Designing a nanobody against a KTSC domain-containing protein

How can a binder fit a surface that mixes aromatic rings, exposed backbone and charges of both signs? Burying rings can pay, but any polar group covered along the way needs a partner to replace water. This is the problem posed by our target, a KTSC domain-containing protein from unclassified Caudoviricetes, possibly one domain of it. All structures and binding outcomes here are computed, and none has been tested experimentally.

Target: MSTSTHTTFVTNTTDGATHTRSSKSRDYVAALQVTNSRDVMFPYSWHMTREAALKAITGESARYGFRNPRVLEVTAYPYSSPEAKAARATEKAELAARTGK

Starting nanobody: QVQLQESGGGLVQAGGSLRLSCAASGRTSGINVMGWFRQAPGKEREFVAAISWLYGFTNYADSVKGRFTISRDNAKNTVYLQMNSLKPEDTAVYYCAAIERVNGDYFQTYWGQGTQVTVSS

Backbone model:
Amino acid sequence: MSTSTHTTFVTNTTDGATHTRSSKSRDYVAALQVTNSRDVMFPYSWHMTREAALKAITGESARYGFRNPRVLEVTAYPYSSPEAKAARATEKAELAARTGK
Amino acid sequence: QVQLQESGGGLVQAGGSLRLSCAASGRTSGINVMGWFRQAPGKEREFVAAISWLYGFTNYADSVKGRFTISRDNAKNTVYLQMNSLKPEDTAVYYCAAIERVNGDYFQTYWGQGTQVTVSS
Repeated sequence: MSTSTHTTFVTNTTDGATHTRSSKSRDYVAALQVTNSRDVMFPYSWHMTREAALKAITGESARYGFRNPRVLEVTAYPYSSPEAKAARATEKAELAARTGK
Repeated sequence: QVQLQESGGGLVQAGGSLRLSCAASGRTSGINVMGWFRQAPGKEREFVAAISWLYGFTNYADSVKGRFTISRDNAKNTVYLQMNSLKPEDTAVYYCAAIERVNGDYFQTYWGQGTQVTVSS
């Protein structure tokens, strides 16, 4: 028996930008947003429980100087769905425009 | 377990440059962030620079902005710190650090042994 669930998880940072993460084994429900020294918002980490995301606020992002941590909601789509494909394409285009700042 | 090996430290005159490297080995598939910290004698360890592994976004301490650049080579699991316009105040032991996801949603921090950077007047 073989079971394989390939899922794209999608969130939006508070500036509206699209971020994705795909997995065959993990079921993400939350992401931790941080802000870097150039005021770019991004998902610092993805979590399978909201509790783990909240726990990550207190130490890890602050240790590396990232600011303004916020837990984001995550939406799941099947990997090959139109929603997943669109989200991945949007993320790629947005990231290319912002890389290096 | 992740092992971190720093290199590139040394003695340099003020105004000079050095490039530090940190190679990660072992179980590296869960690395989330890598970065550099430093500790001068009699001071607490302080953040220098970090790079998010998946997204490539960087973060810098105010004291090094414009002079230091962090970068990565994903194929080699290596991060670099290019340090330009060095000042005596930059003298410290520089530590590579990594945060890795282990066992589902658990994170663990790993540290290198450190490499000495000495900036003379």

Numbering runs sequentially along each chain. Each candidate edits the nanobody and is compared with the reference, the best design so far.

Problem: Does F107R, in CDR3, hurt binding?

Solution: Yes, predicted binding suffers. F107 rests against the target's S45 and H47, whereas the arginine candidate finds no reliable pose. A charged side chain probably suits this patch poorly. The starting design remains the reference.

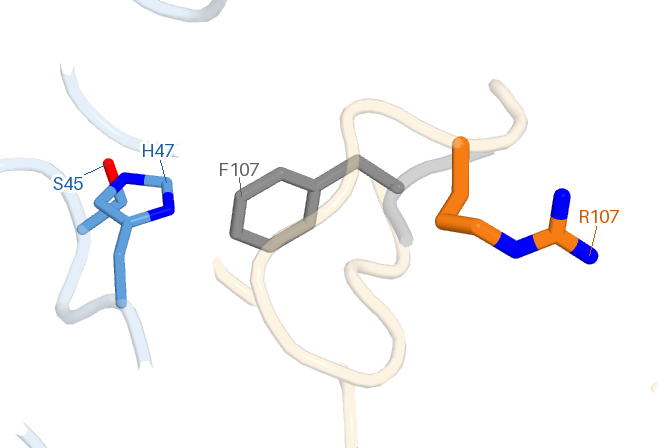
F107R near target S45 and H47, with the old side chain gray, the new one orange and target residues blue. Only one of the repeated predictions is pictured each time, with dashes for its possible hydrogen bonds; the text follows the consensus of the predictions, so the two can differ.

Problem: Would N32D, in CDR1, be an upgrade?

Solution: No, a predicted downgrade, so it is dropped. N32 hydrogen-bonds to the backbone of target Y44; with aspartate, the pose becomes uncertain. Aspartate adds a charge and cannot donate a hydrogen bond, and either could be responsible.

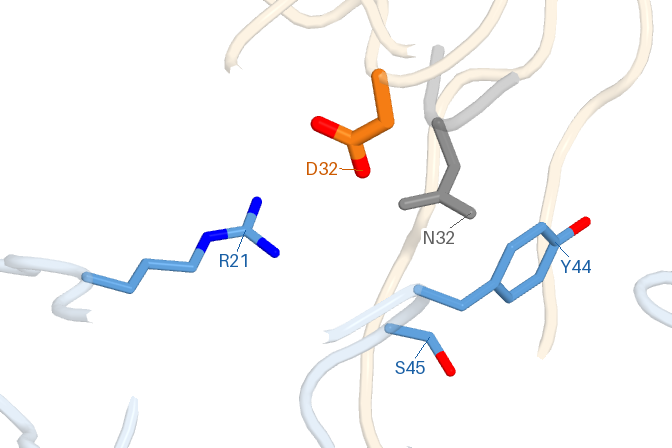
N32D near target R21, Y44 and S45.

Problem: Does F57Y+D105N make the binder stick better?

Solution: No, predicted binding is far worse. In CDR2, F57 lies against target V40, F42 and L95. In CDR3, D105 hydrogen-bonds to target H47 and the backbone of M48 and T49. The candidate has no dependable pose, and this comparison cannot separate the edits. Neither is kept.

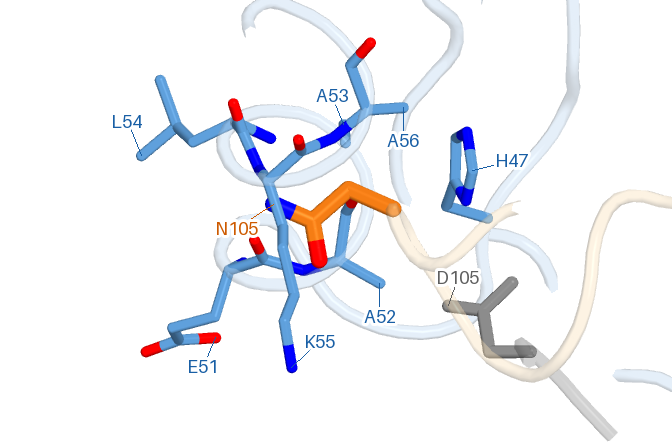
D105N laid onto the reference pose, near target H47, A52 and K55.

Problem: Does binding get worse or better with S52Q, in CDR2?

Solution: Better, by prediction. Serine only touches target F42. Glutamine keeps that contact and hydrogen-bonds to the backbone of target P43 and Y44, suggesting that its longer reach finds unused polar partners. This becomes the reference.

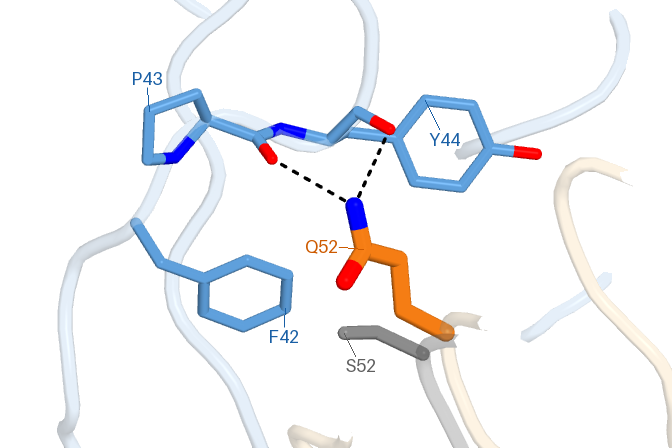
S52Q near target F42, P43 and Y44.

Problem: What does Y55I, in CDR2, do to the strength of the complex?

Solution: It greatly weakens the modelled complex. Y55 lies against target P43 and hydrogen-bonds to W46 and the T20 backbone. Isoleucine has neither ring nor hydroxyl, which may explain why no convincing pose emerges. Tyrosine stays.

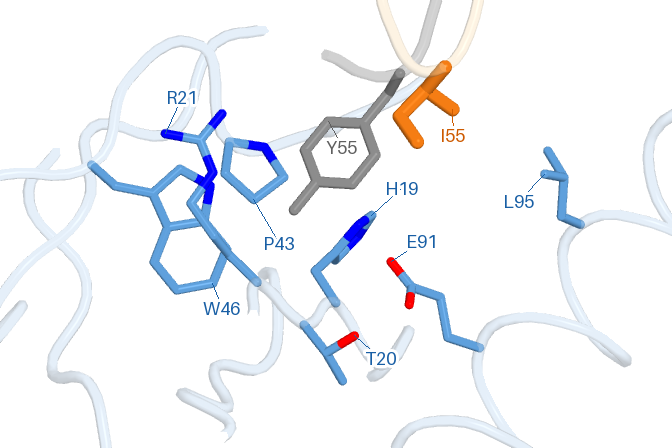
Y55I near target T20, P43 and W46.

Problem: Is T58R, in CDR2, harmful to binding?

Solution: No, it is predicted to be essentially neutral. Either residue bonds to target N36 through its own backbone, so the side chain probably matters little. Binder Q52 and K65 lose bonds to the backbone of target P43 and S37, respectively, without evident cost. The reference stands.

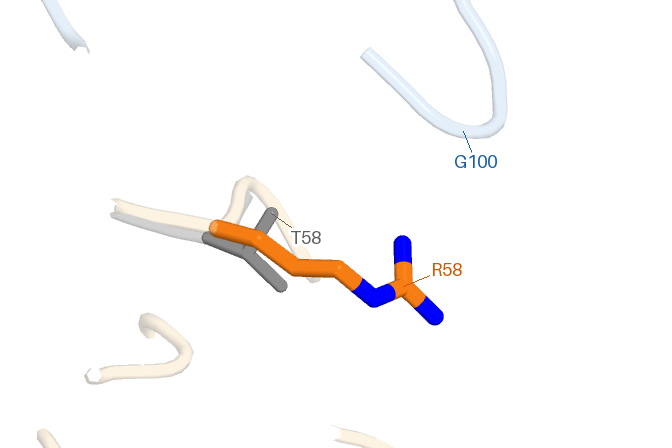
T58R with target G100.

Problem: Suppose F107L is swapped in. Is that an upgrade?

Solution: No, the prediction is more of a wash. In this reference F107 contacts target H47 and E60, while leucine only grazes E60. The ring's packing thus seems dispensable, pointing to charge as arginine's difficulty. F107 stays.

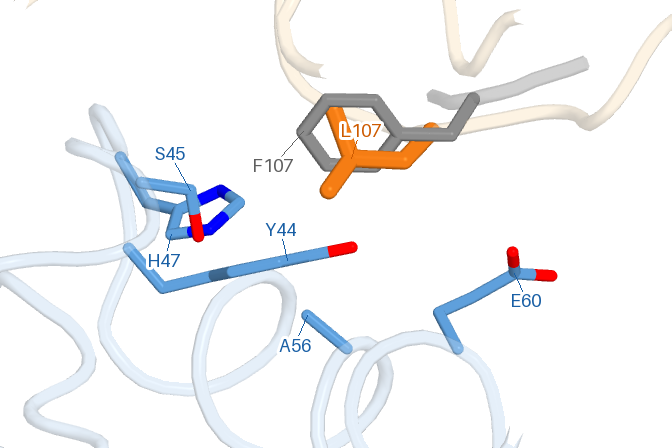
F107L near target H47 and E60.

Problem: Does N59W, in CDR2, tighten the binder's hold?

Solution: No, predicted binding falls sharply. N59 nestles against target N36 and F66, hydrogen-bonding to the S37 side chain and the backbone of S37, Y64 and G65. Tryptophan yields no trustworthy pose, probably being too bulky and unable to reproduce that network. It is dropped.

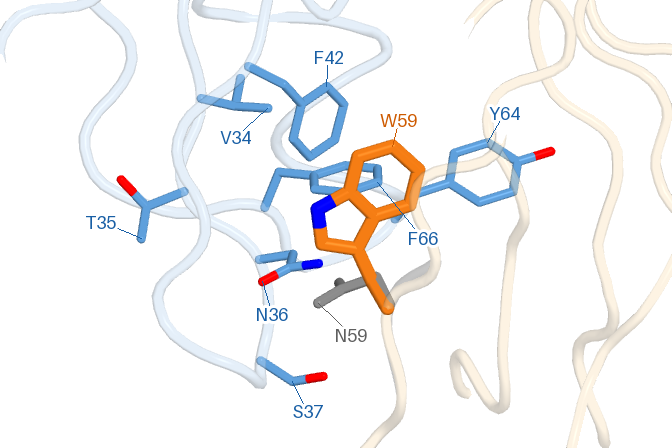
N59W laid onto the reference pose, near target N36, S37, Y64 and F66.

Problem: Is binding worse or better with F57Y alone?

Solution: Better, the prediction says. Tyrosine keeps the contacts with target V40 and F42 and adds a hydrogen bond to target R98, which may contribute. This casts suspicion on D105N in the earlier pair, although that candidate also lacked S52Q. F57Y joins the reference.

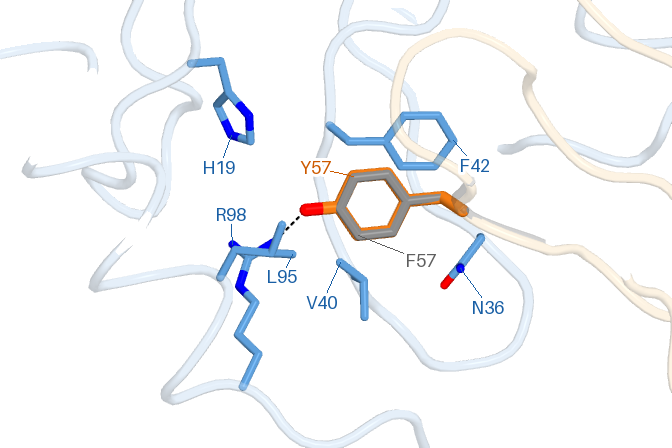
F57Y near target V40, F42 and R98.

Problem: How does R101Y, in CDR3, affect the strength of the complex?

Solution: Nothing notable is predicted. R101 bonds to the backbone of target W46 but sits near the like charges of target R21 and R26. Tyrosine instead touches and hydrogen-bonds to target H47, while binder D105 loses contact with target A52. Gains and losses may cancel, and R101 stays.

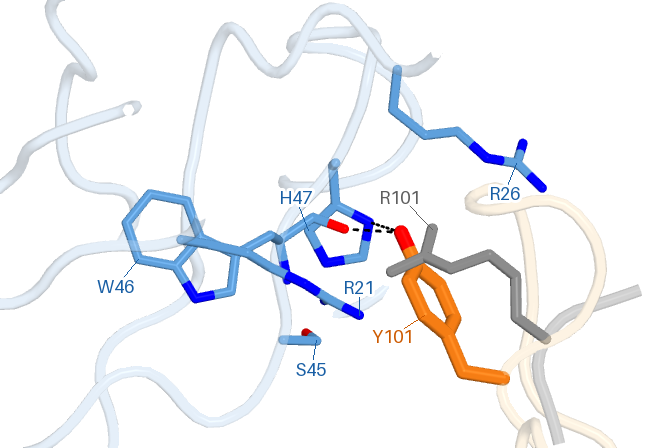
R101Y near target R21, R26, W46 and H47.

Problem: Does A97G, at the base of CDR3, hurt binding?

Solution: No, it is predicted to help. Alanine only brushes target Y64. With glycine, the backbone at binder positions 97 and 98 hydrogen-bonds to Y64, and framework F47 gains contact with target G65. Removing the methyl group may let the tyrosine settle closer. The edit is carried forward.

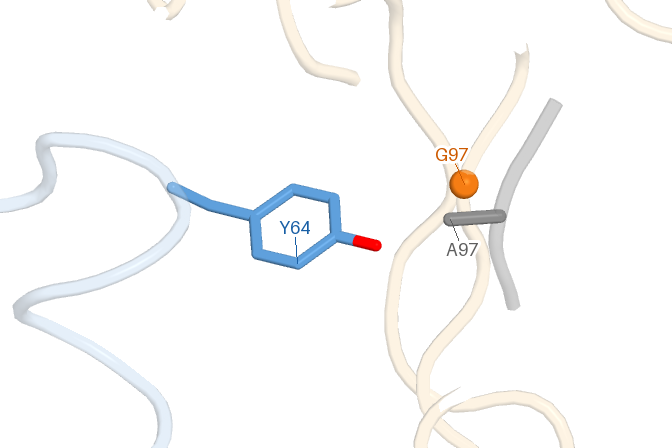
A97G near target Y64.

Problem: Would Y57V be an upgrade?

Solution: Yes, a predicted upgrade, and the new reference. Valine gives up target V40 and the R98 bond, sitting against N36 and F42 instead. Binder D105 gains a bond to target H47, while binder V33 loses contact with target Y44 and Q52 its bond to target P43. These mixed changes do not clearly explain the gain, but neither ring nor R98 bond appears necessary.

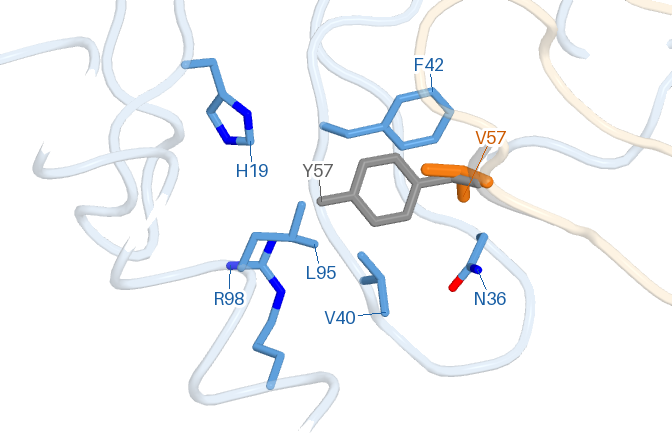
Y57V near target N36, V40, F42 and R98.

Problem: Does R101P make the binder stick better?

Solution: No, predicted binding is much worse. R101 now forms a salt bridge with target E60; proline makes no lasting contact, though binder T109 gains a bond to E60. Since uncharged tyrosine is tolerated earlier, proline's rigid backbone and short reach are likelier causes than lost charge. The reference stands.

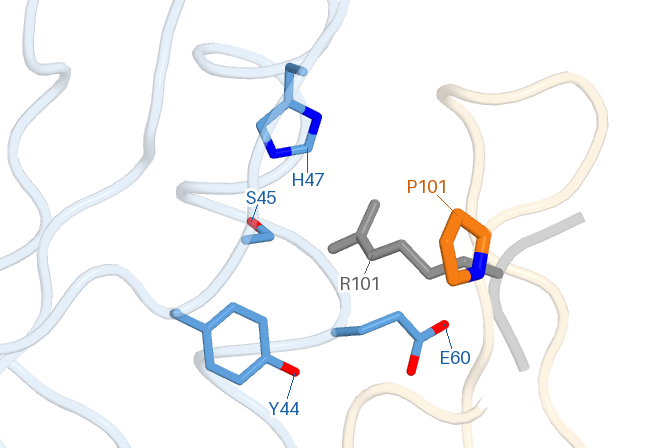
R101P near target H47 and E60.

Problem: Does binding get worse or better with V33T+I99L?

Solution: Better, as modelled. In CDR1, T33 keeps valine's contact with target Y64 and adds a hydrogen bond to Y44, which binder N32 also engages anew. In CDR3, L99 retains target E60 and Y64, reaches Y44 and S61, and bonds to Y64 through its backbone. The Y64 bonds from binder G97 and A98 disappear, as does R101's salt bridge. A fuller grip on Y44 may outweigh these losses, but neither edit can be credited alone. Both are kept.

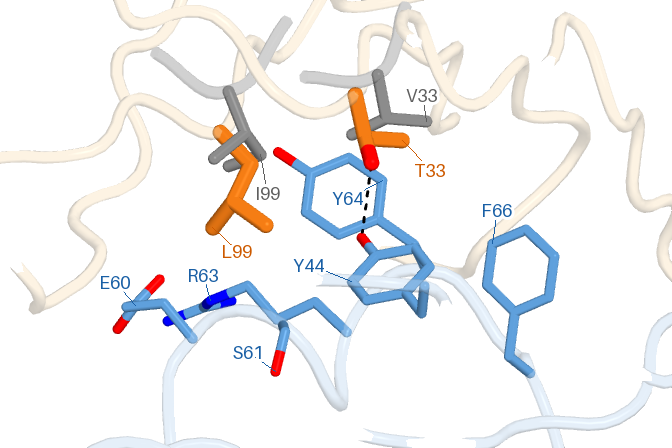
V33T+I99L near target Y44, E60, S61 and Y64.

Problem: What does F107Y do to the strength of the complex?

Solution: Little, according to the prediction. Both rings lie against target S45 and H47. Tyrosine loses contact with target A56, and its hydroxyl finds no target partner, so it seems to offer nothing extra. F107 stays.

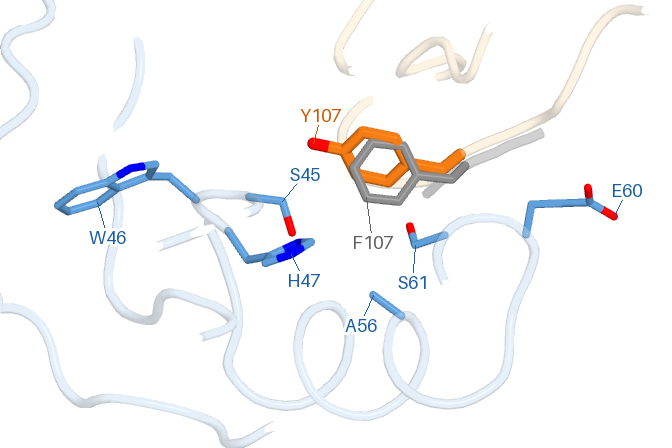
F107Y near target S45, H47 and A56.

Problem: Does A50M, in CDR2, hurt binding?

Solution: Yes, predicted binding suffers badly. Alanine touches target Y64, and methionine adds F66. Binder F107 and T109 also gain contacts, with target E60 and R63 respectively. However, binder N32 and Q52 lose their packing against target Y44, and N32 its bond to that backbone. The larger side chain probably pries this region apart, and it is dropped.

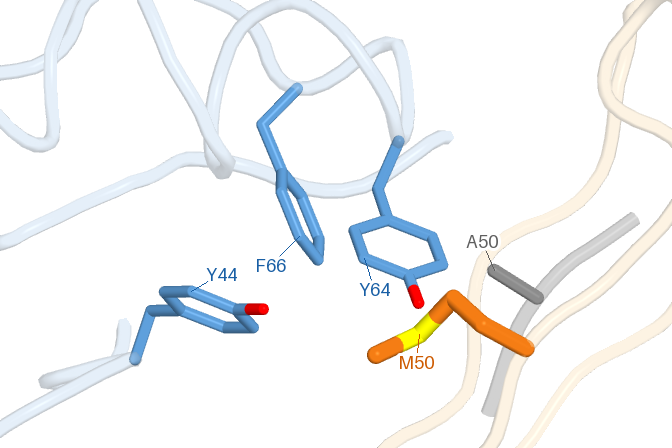
A50M near target Y44, Y64 and F66.

The best design carries V33T+S52Q+F57V+A97G+I99L. It is predicted to bind far better than the start, with a confidently modelled interface.

Final nanobody: QVQLQESGGGLVQAGGSLRLSCAASGRTSGINTMGWFRQAPGKEREFVAAIQWLYGVTNYADSVKGRFTISRDNAKNTVYLQMNSLKPEDTAVYYCGALERVNGDYFQTYWGQGTQVTVSS

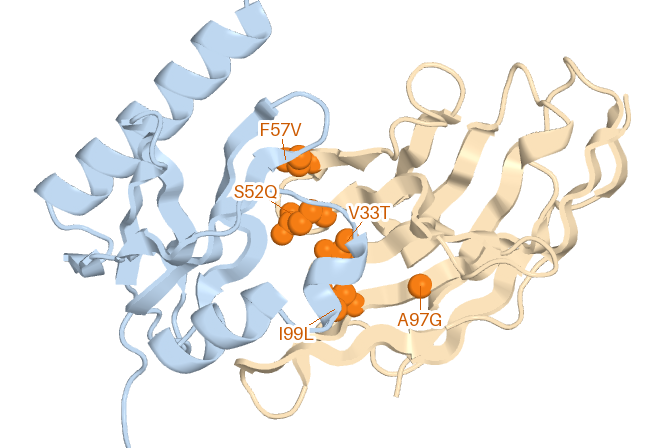
The final complex, with the target pale blue, the binder pale orange and side chains that differ from the start as orange spheres.

What does this target want? The predictions favor a close fit around its Y44 and Y64, with hydrogen bonds to the nearby backbone. Binder N32, T33 and Q52 offer neutral polar groups to Y44. Framework F37 and F47 join L99 around Y64, where small residues at binder positions 50 and 97 seem to leave needed room. The T33 and L99 edits are supported only as a pair.

Elsewhere on the binder, the predictions favor tyrosine at 55, a compact amide at 59, valine over either ring tried at 57 and, less certainly, aspartate at 105. Position 58 tolerates arginine, 101 tyrosine, and 107 leucine or tyrosine. They disfavor added bulk at 50 or 59, isoleucine at 55, proline at 101, a negative charge at 32 and a positive charge at 107.